Engineer: The target is the Tetracyclin repressor-like C-terminal domain-containing protein from Kribbella.

Target sequence: MTPDHPTDQNAVRNLDSPRQLADWAQTLVAHHKRQLASPAPSPRPAGIDDSSSASLHRTWDDLSAGFVSLQHKNLLVDGADPAVLATAFMAALQGGYLLSAIARHTGPLEIAVEMALRQVARSLTDEPPRPHDRSHR

Starting minibinder: STEEILALARDAMRSGDPKSLKVASLQFVILAAPDDDDDNEELLDAVRRVIETGNFSASARRALRDLLARAR

The predicted pose of the binder on its target:
């Protein structure tokens, strides 16, 4: 069966909001949950847990581009580095996948994703610019 | 330090070294784990199991054990 989504890579390359990053990460959790529930598991796990160098580089590049997109929209604080953020997010995901594979359930991956999103939130601007005139509030 | 661990993760990703990436990724999880006792203990219990049952070199296993002990 062909995938219903264009690609998970495209979804994270052009982020308009931090919520889209969270949504993308949840698709990874859902996919991994299906893999763990499979009665005839594939000998190779799919997704970001793939040890292929090309697969790791692709995901890392996509996340980096996503954080650059947030930066261009002024959603990252000054001094935040998209490459560092992407590296930290990848590290959390890889750790979460490894822990979930041994535990044979997605709990550790869910916690790692939540942790990664909290780390990203520390680099986000905290207030959207709502008022047209700053002299009021 | 977190910055040193992320540099190791970056280097592992750049060189396509999945063994080094797994070690650096676990080190990052240990350091970045939230202080909330419920979530933290469940995650760290999983880390302990992976350190002891996983396919790591002796030096990597020792580094992971040492870091986990300091994080507690």
């Amino acid at each position: 069966m062909t995938p219903d989504h264009p690609t998970d890579q495209n979804a994270v390359r052009n982020l308009d909001s931090p919520r889209q990053l969270a949504d993308w990460a949840q698709t990874l959790v859902a996919h991994h949950k299906r893999q763990l529930a499979s009665p005839a598991p594939s000998p190779r796990p799919a997704g970001i847990d793939d040890s292929s160098s090309a697969s790791l580089h692709r995901t890392w590049d996509d996340l980096s581009a996503g954080f650059v997109s947030l930066q261009h929209k002024n959603l990252l604080v000054d001094g935040a580095d998209p490459a560092v953020l992407a590296t930290a997010f990848m590290a959390a995901l890889q750790g979460g996948y490894l822990l979930s594979a041994i535990a044979r359930h997605t709990g550790p991956l869910e916690i790692a994703v939540e942790m990664a999103l909290r780390q990203v939130a520390r680099s986000l601007t905290d207030e959207p610019p709502r008022p047209h005139d700053r002299s009021h509030r | 330090s977190t910055e040193e661990i992320l540099a190791l993760a970056r280097d592992a990703m750049r060189s396509g070294d999945p063994k080094s990436l797994k070690v650096a990724s676990l080190q990052f999880v240990i350091l970045a784990a939230p202080d909330d006792d419920d979530d933290n203990e469940e995650l760290l219990d999983a880390v302990r199991r992976v350190i002891e049952t996983g396919n790591f070199s002796a030096s990597a296993r020792r580094a992971l054990r040492d870091l986990l002990a300091r994080a507690r």

Analyst: All structures here are computed rather than measured, as is every verdict on whether a mutation strengthens binding, weakens it or leaves it alone.

Engineer: The first candidate mutates the binder with M13I, F28L, A32D and L43E. What do the original residues touch?

Analyst: M13 lies against target W60, T87 and M90, with a backbone hydrogen bond to H57. F28 covers target A88, A91, A92 and M115, A32 meets M115, and L43 meets L99, P108 and I111. The result is a large predicted loss, with no reliable binding pose. Putting acids against nonpolar surface is probably costly, though no single mutation can be blamed.

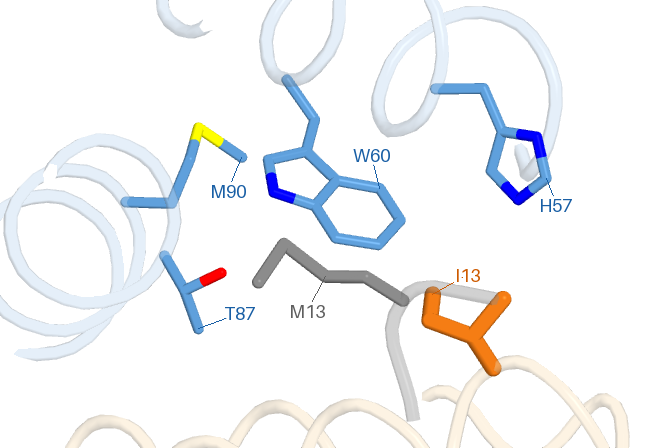
M13I near target H57, W60, T87 and M90, with the variant laid onto the earlier pose (old side chain gray, new orange, target residues blue). The close-ups each come from a single predicted structure, whose polar contacts are dashed; the text follows the consensus of the predictions, so the two can differ.

Engineer: What about V29I? In the binder's second helix, V29 rests on target G95.

Analyst: It is predicted to bind more tightly and becomes the template, the design that subsequent mutations build on. I29 still rests on G95, so the contacts don't explain the gain. Glycine has no side chain, and an extra methylene may better fill the hollow it leaves.

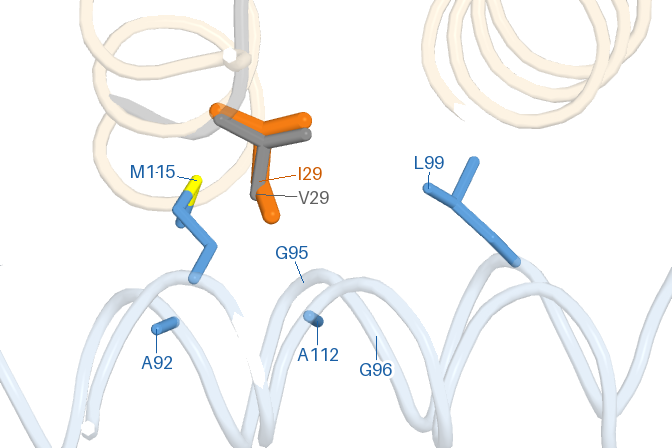
V29I among target A92, G95, G96, L99, A112 and M115.

Engineer: And D39Q? In the third helix, D39 touches target I111 and sits near the similarly charged E114.

Analyst: Predicted binding is essentially unchanged, so the template stays. Q39 keeps the I111 contact and removes the pairing of negative charges, which apparently costs little.

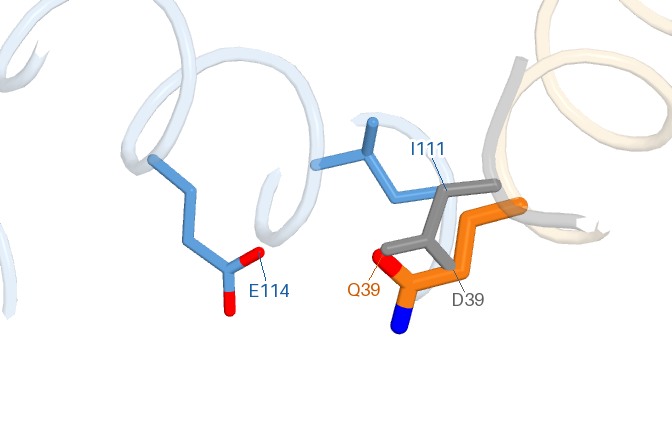
D39Q beside target I111 and E114.

Engineer: Nearby, binder E42 also leans on target I111. What does E42K do?

Analyst: It performs about the same in silico and isn't kept. K42 only grazes I111, suggesting that neither the contact nor the charge matters much here.

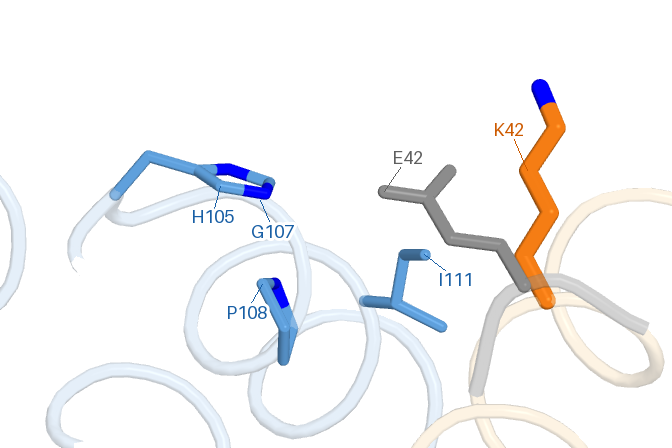
E42K near target H105, G107, P108 and I111.

Engineer: Take L21F, L26F, A33D and E42D together. L21 contacts target L56 and Q94, L26 contacts L98 and L99, A33 brushes M115, and E42 meets I111.

Analyst: This candidate is predicted to bind far more weakly, and no trustworthy pose emerges. The rigid rings may crowd spaces that suit leucine, or D33 may sit badly near the target's methionine. These effects can't be separated.

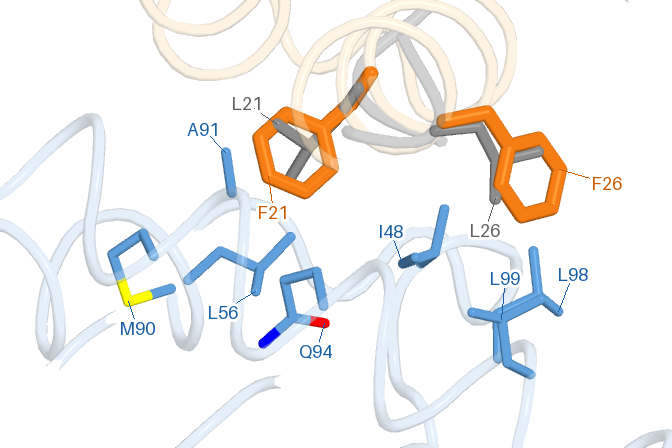
L21F and L26F with target I48, L56, M90, A91, Q94, L98 and L99.

Engineer: How about G16N, D39Q, E42R and A46Y? Loop residue G16 skims target S53, D39 and E42 touch I111, and third-helix A46 touches L99.

Analyst: That combination outperforms the template in silico and replaces it. Y46 spreads over target L99, A103 and P108 and hydrogen-bonds to H105, while N16 hydrogen-bonds to H57. Q39 stays on I111, R42 finds no lasting partner, and binder I29 now reaches target M115. Tyrosine offers a ring for the nonpolar patch and a hydroxyl for its polar edge. Y46 and N16 are thus plausible contributors, but neither is tested alone.

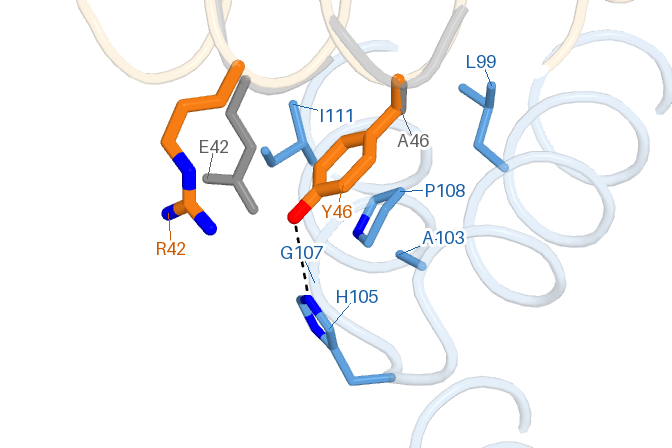
A46Y and E42R near target L99, A103, H105, G107, P108 and I111.

Engineer: In the first helix, L6 sits against target T87 and A88. What happens with L6M?

Analyst: It brings a large predicted loss. M6 lies on target V84 instead. Binder R10 loses target W60, and binder M13 loses both M90 and its backbone bond to H57. Leucine's branched shape may help seat the whole helix.

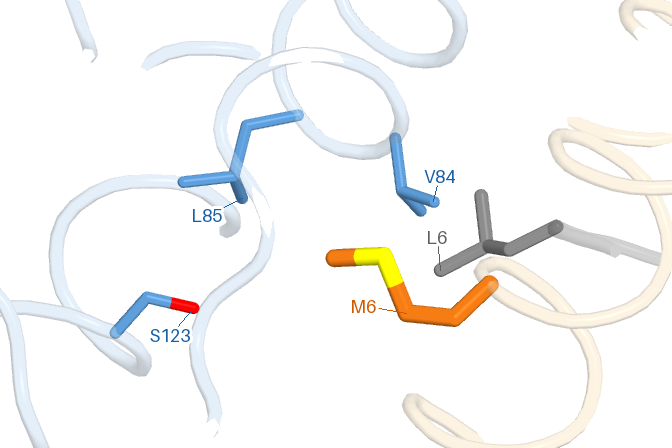
L6M near target V84, L85 and S123, with the old binder laid onto the new pose.

Engineer: Consider R10Q, N16Q, K22G and Q39D. R10 lies along target W60, N16 bonds to H57, K22 touches L98, and Q39 touches I111.

Analyst: Binding is predicted to be weaker. Q10 and D39 keep their partners, but Q16 trades the hydrogen bond for contact with target S53, and G22 hardly reaches L98. Binder M13 also loses its H57 bond, and binder V50 loses L98. Those losses may contribute, as may glycine's tendency to loosen helices.

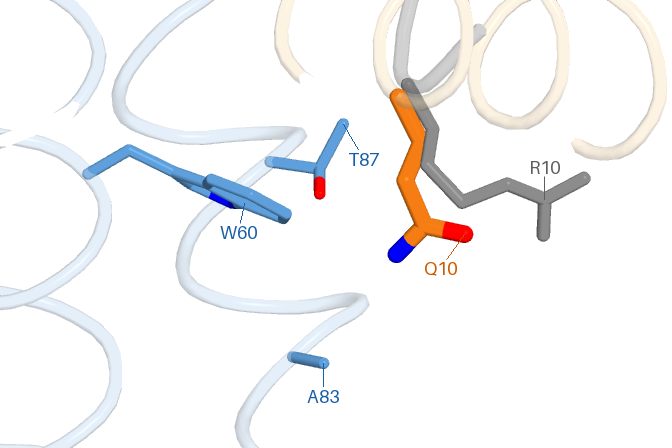
R10Q beside target W60, A83 and T87.

Engineer: What of F28V, R49H, T53V and A60N? F28 spans target A88, A91, A92 and M115, R49 and T53 graze I102, and A60 has no stable partner.

Analyst: The candidate underperforms badly in silico. V28 retains only target A91, H49 still grazes I102, and V53 and N60 make no sustained contact. The first helix's contacts shift too, and binder M13 loses its bond to target H57. The missing ring is my main suspect, though this group doesn't isolate it.

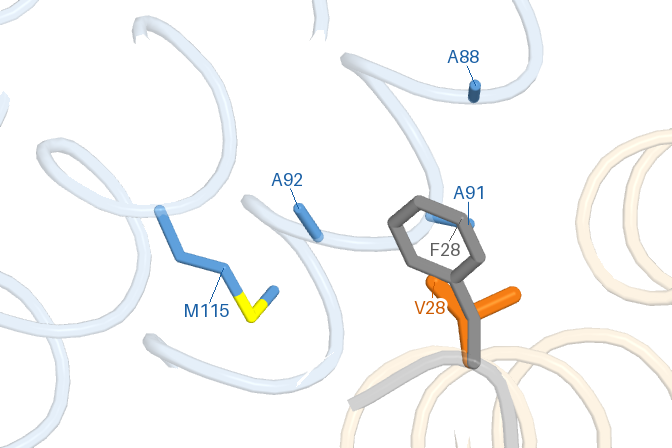
F28V against target A88, A91, A92 and M115.

Engineer: Suppose we combine L6E, R10E, R14K and I29L. In the template, L6 touches target T87 and A88, both arginines touch W60, and I29 touches M115.

Analyst: The predicted loss is large. L29 contacts target G95, L99 and M115, but E6 and E10 merely brush V84, and K14 doesn't hold W60. Binder M13 and N16 both lose their bonds to target H57. Glutamate probably substitutes poorly for leucine's nonpolar bulk or for arginine lying along an aromatic ring. The effect of I29L itself is unresolved.

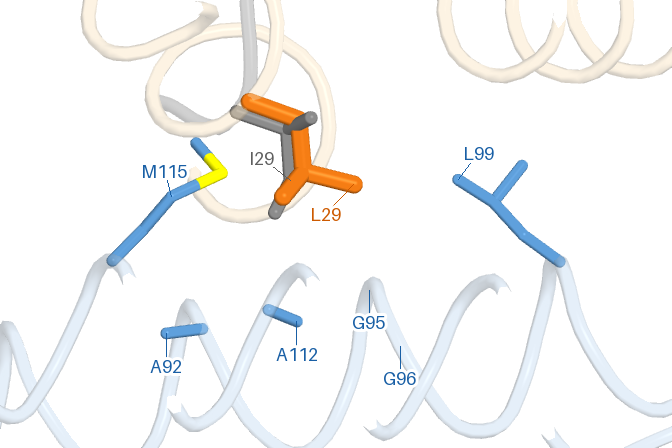
I29L among target A92, G95, G96, L99, A112 and M115.

Engineer: And L6F alone, replacing the leucine over target T87 and A88?

Analyst: It is predicted to bind much more weakly. Like methionine, F6 ends up on target V84. Binder A9 picks up T87, while binder R10, L21 and S25 lose target W60, Q94 and A91, respectively. Both replacements are nonpolar, so this site seems to need the right shape as well.

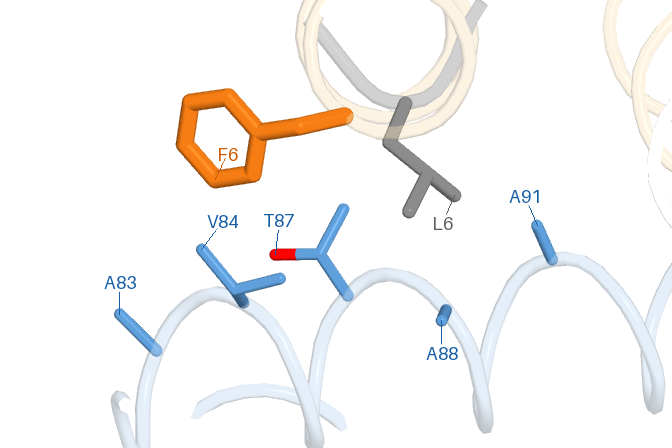
L6F near target A83, V84, T87, A88 and A91.

Engineer: Next come R10M, P18H, L26V and R49Y. R10 contacts target W60, P18 has no regular partner, L26 contacts L98 and L99, and R49 skims I102.

Analyst: This one underperforms in silico, despite added contacts. M10 reaches target W60, A83 and T87, H18 meets L56, and Y49 meets I102. However, V26 loses L99 and scarcely reaches L98, and binder I29 loses target M115. Thinner packing in the center may outweigh additions at the edges.

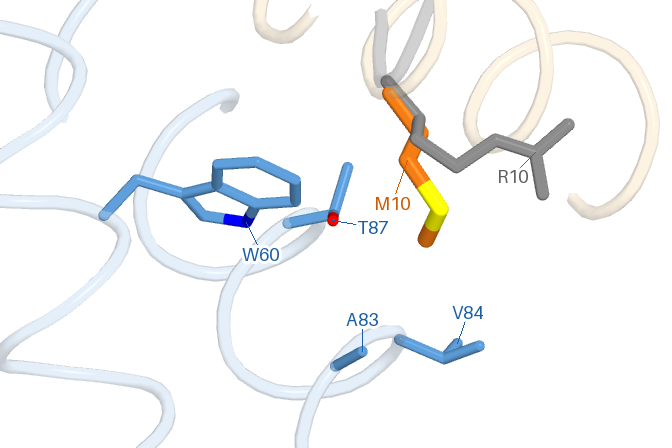
R10M with target W60, A83, V84 and T87.

Engineer: How does I29F fare, given that I29 touches target M115?

Analyst: It gives a large predicted loss. F29 touches target G95, G96, L99, A112 and M115, but binder N16 loses its H57 bond, L26 loses L99, and A32 loses M115. The hollow seems to accommodate isoleucine, whereas a ring may prop the surfaces apart.

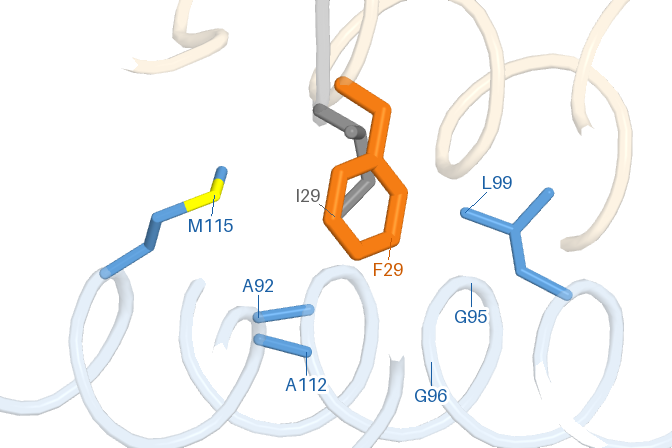
I29F among target A92, G95, G96, L99, A112 and M115.

Engineer: What about A33S, L43Q, Y46D and V47F? A33 grazes target M115, while L43, Y46 and V47 all meet L99. L43 also touches P108 and I111, and Y46 touches A103 and P108 and bonds to H105.

Analyst: Predicted binding is far weaker, and the complex can't be modelled with confidence. Glutamine and aspartate probably suit this greasy patch poorly, and F47 may crowd it, but their individual shares are unknown.

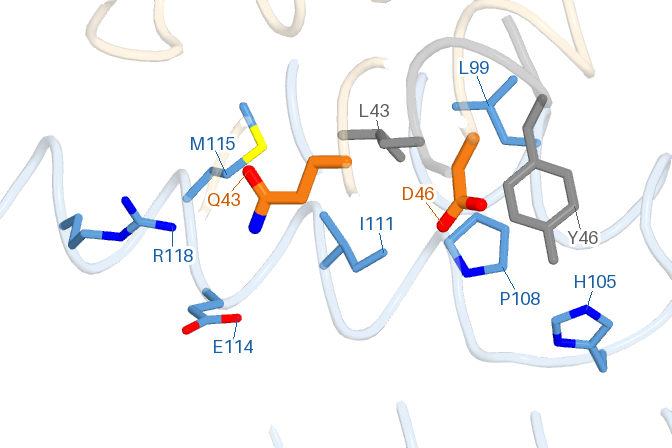
L43Q and Y46D near target L99, H105, P108, I111, E114, M115 and R118.

Engineer: Another candidate has L6M, R14I, Y46K and N55D. L6 touches target T87 and A88, R14 touches W60, and Y46 engages L99, A103, P108 and H105. N55 makes no consistent contact.

Analyst: It underperforms by a wide margin in silico. M6 keeps only target A88, I14 and D55 lack steady partners, and binder R10 loses W60. K46 keeps target A103 and P108 but gives up L99 and the H105 bond. L6M alone already causes a large predicted loss, so this says little about the cost of removing tyrosine.

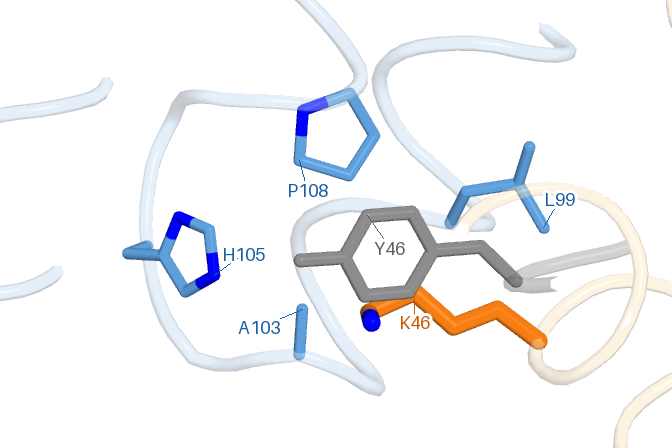
Y46K beside target L99, A103, H105 and P108.

Engineer: In the second helix, S25 sits against target A91 and Q94. What does S25D do?

Analyst: The predicted loss is severe, with no dependable pose. Serine is small and can donate a hydrogen bond, as it does to the backbone of target A91 in the starting model. Aspartate normally can't, and it would probably bury an unpaired charge.

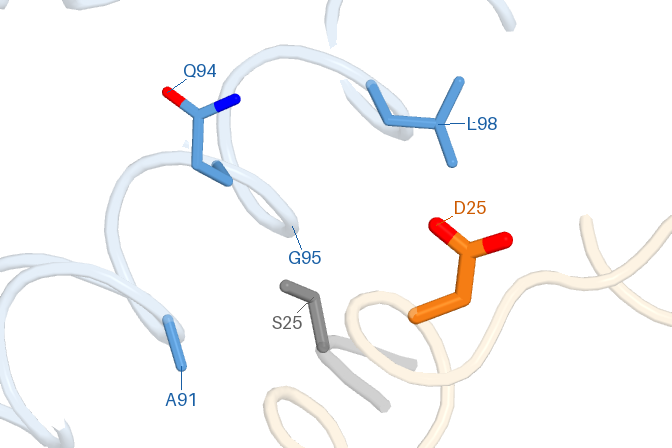
S25D near target A91, Q94, G95 and L98.

Engineer: And F28V by itself, replacing the ring over target A88, A91, A92 and M115?

Analyst: It is predicted to bind far more weakly, so it could account for the earlier group containing it. V28 touches only target A91 and A92. Binder L6 slides from T87 to V84, R10 loses W60, and L21 loses Q94. The small alanines likely leave a space that needs a large side chain, whose absence unsettles the neighboring helix.

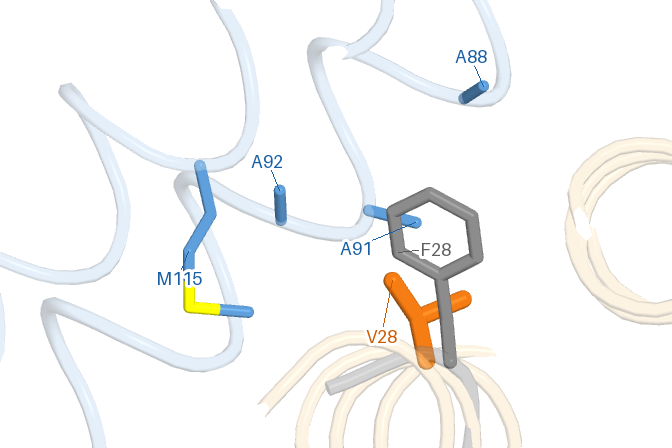
F28V alone, facing target A88, A91, A92 and M115.

Engineer: What about G54V? G54, in the loop after the third helix, has no persistent target contact.

Analyst: That is a predicted gain, and it becomes the template. V54 rests on target I102, although binder L21 loses L56 and binder I29 loses M115. Valine probably helps by covering exposed nonpolar surface.

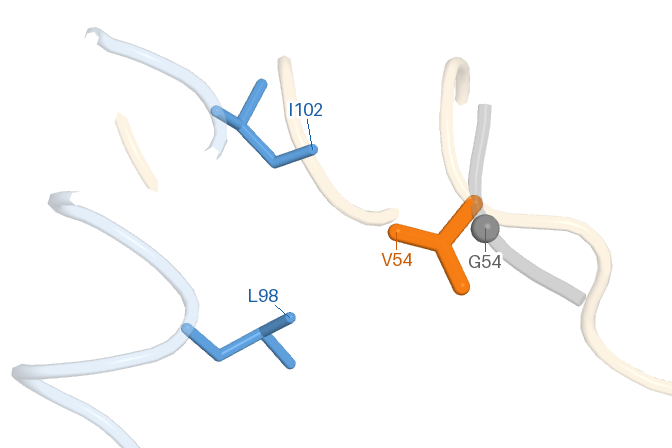
G54V near target L98 and I102.

Engineer: Which design is best overall?

Analyst: This template, carrying G16N, V29I, D39Q, E42R, A46Y and G54V. It is predicted to bind far more tightly than the start, with a confidently modelled interface.

Final sequence: STEEILALARDAMRSNDPKSLKVASLQFIILAAPDDDDQNERLLDYVRRVIETVNFSASARRALRDLLARAR

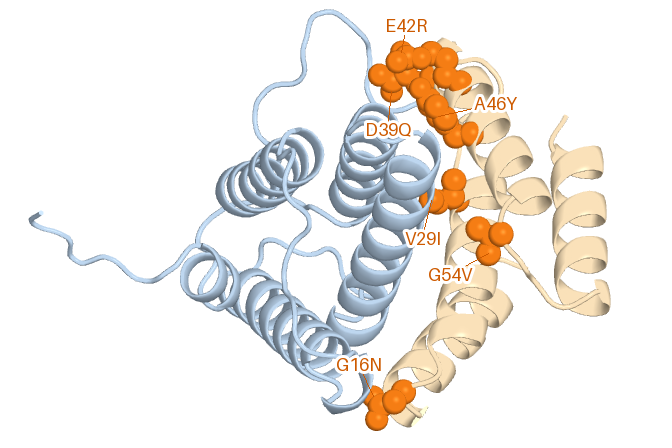
The final complex, with the target pale blue, the binder pale orange and side chains that differ from the start as orange spheres.

Engineer: So what does this target want from a binder?

Analyst: The predictions favor closely fitted nonpolar side chains along the target helix running from T87 to I102. Single mutations support leucine at binder position 6 over target T87 and A88, small, uncharged serine at 25 against A91, and a large ring at 28 over the alanines and M115. They also favor isoleucine at 29 over target G95 and valine at 54 against I102.

With less direct evidence, the models favor binder M13 and the arginines at 10 and 14 around target W60. Binder L26, L43, V47 and V50 surround target L99, alongside Y46, which also bonds to H105. At the rim, binder N16 hydrogen-bonds to target S53 and H57, and binder D37 forms a salt bridge with target R118. Positions 39 and 42 appear tolerant of charge changes.

The predictions argue against burying acids, shrinking F28, or replacing L6 with methionine or phenylalanine. They also disfavor a ring at 29, where touching more of the target comes at the expense of the surrounding fit.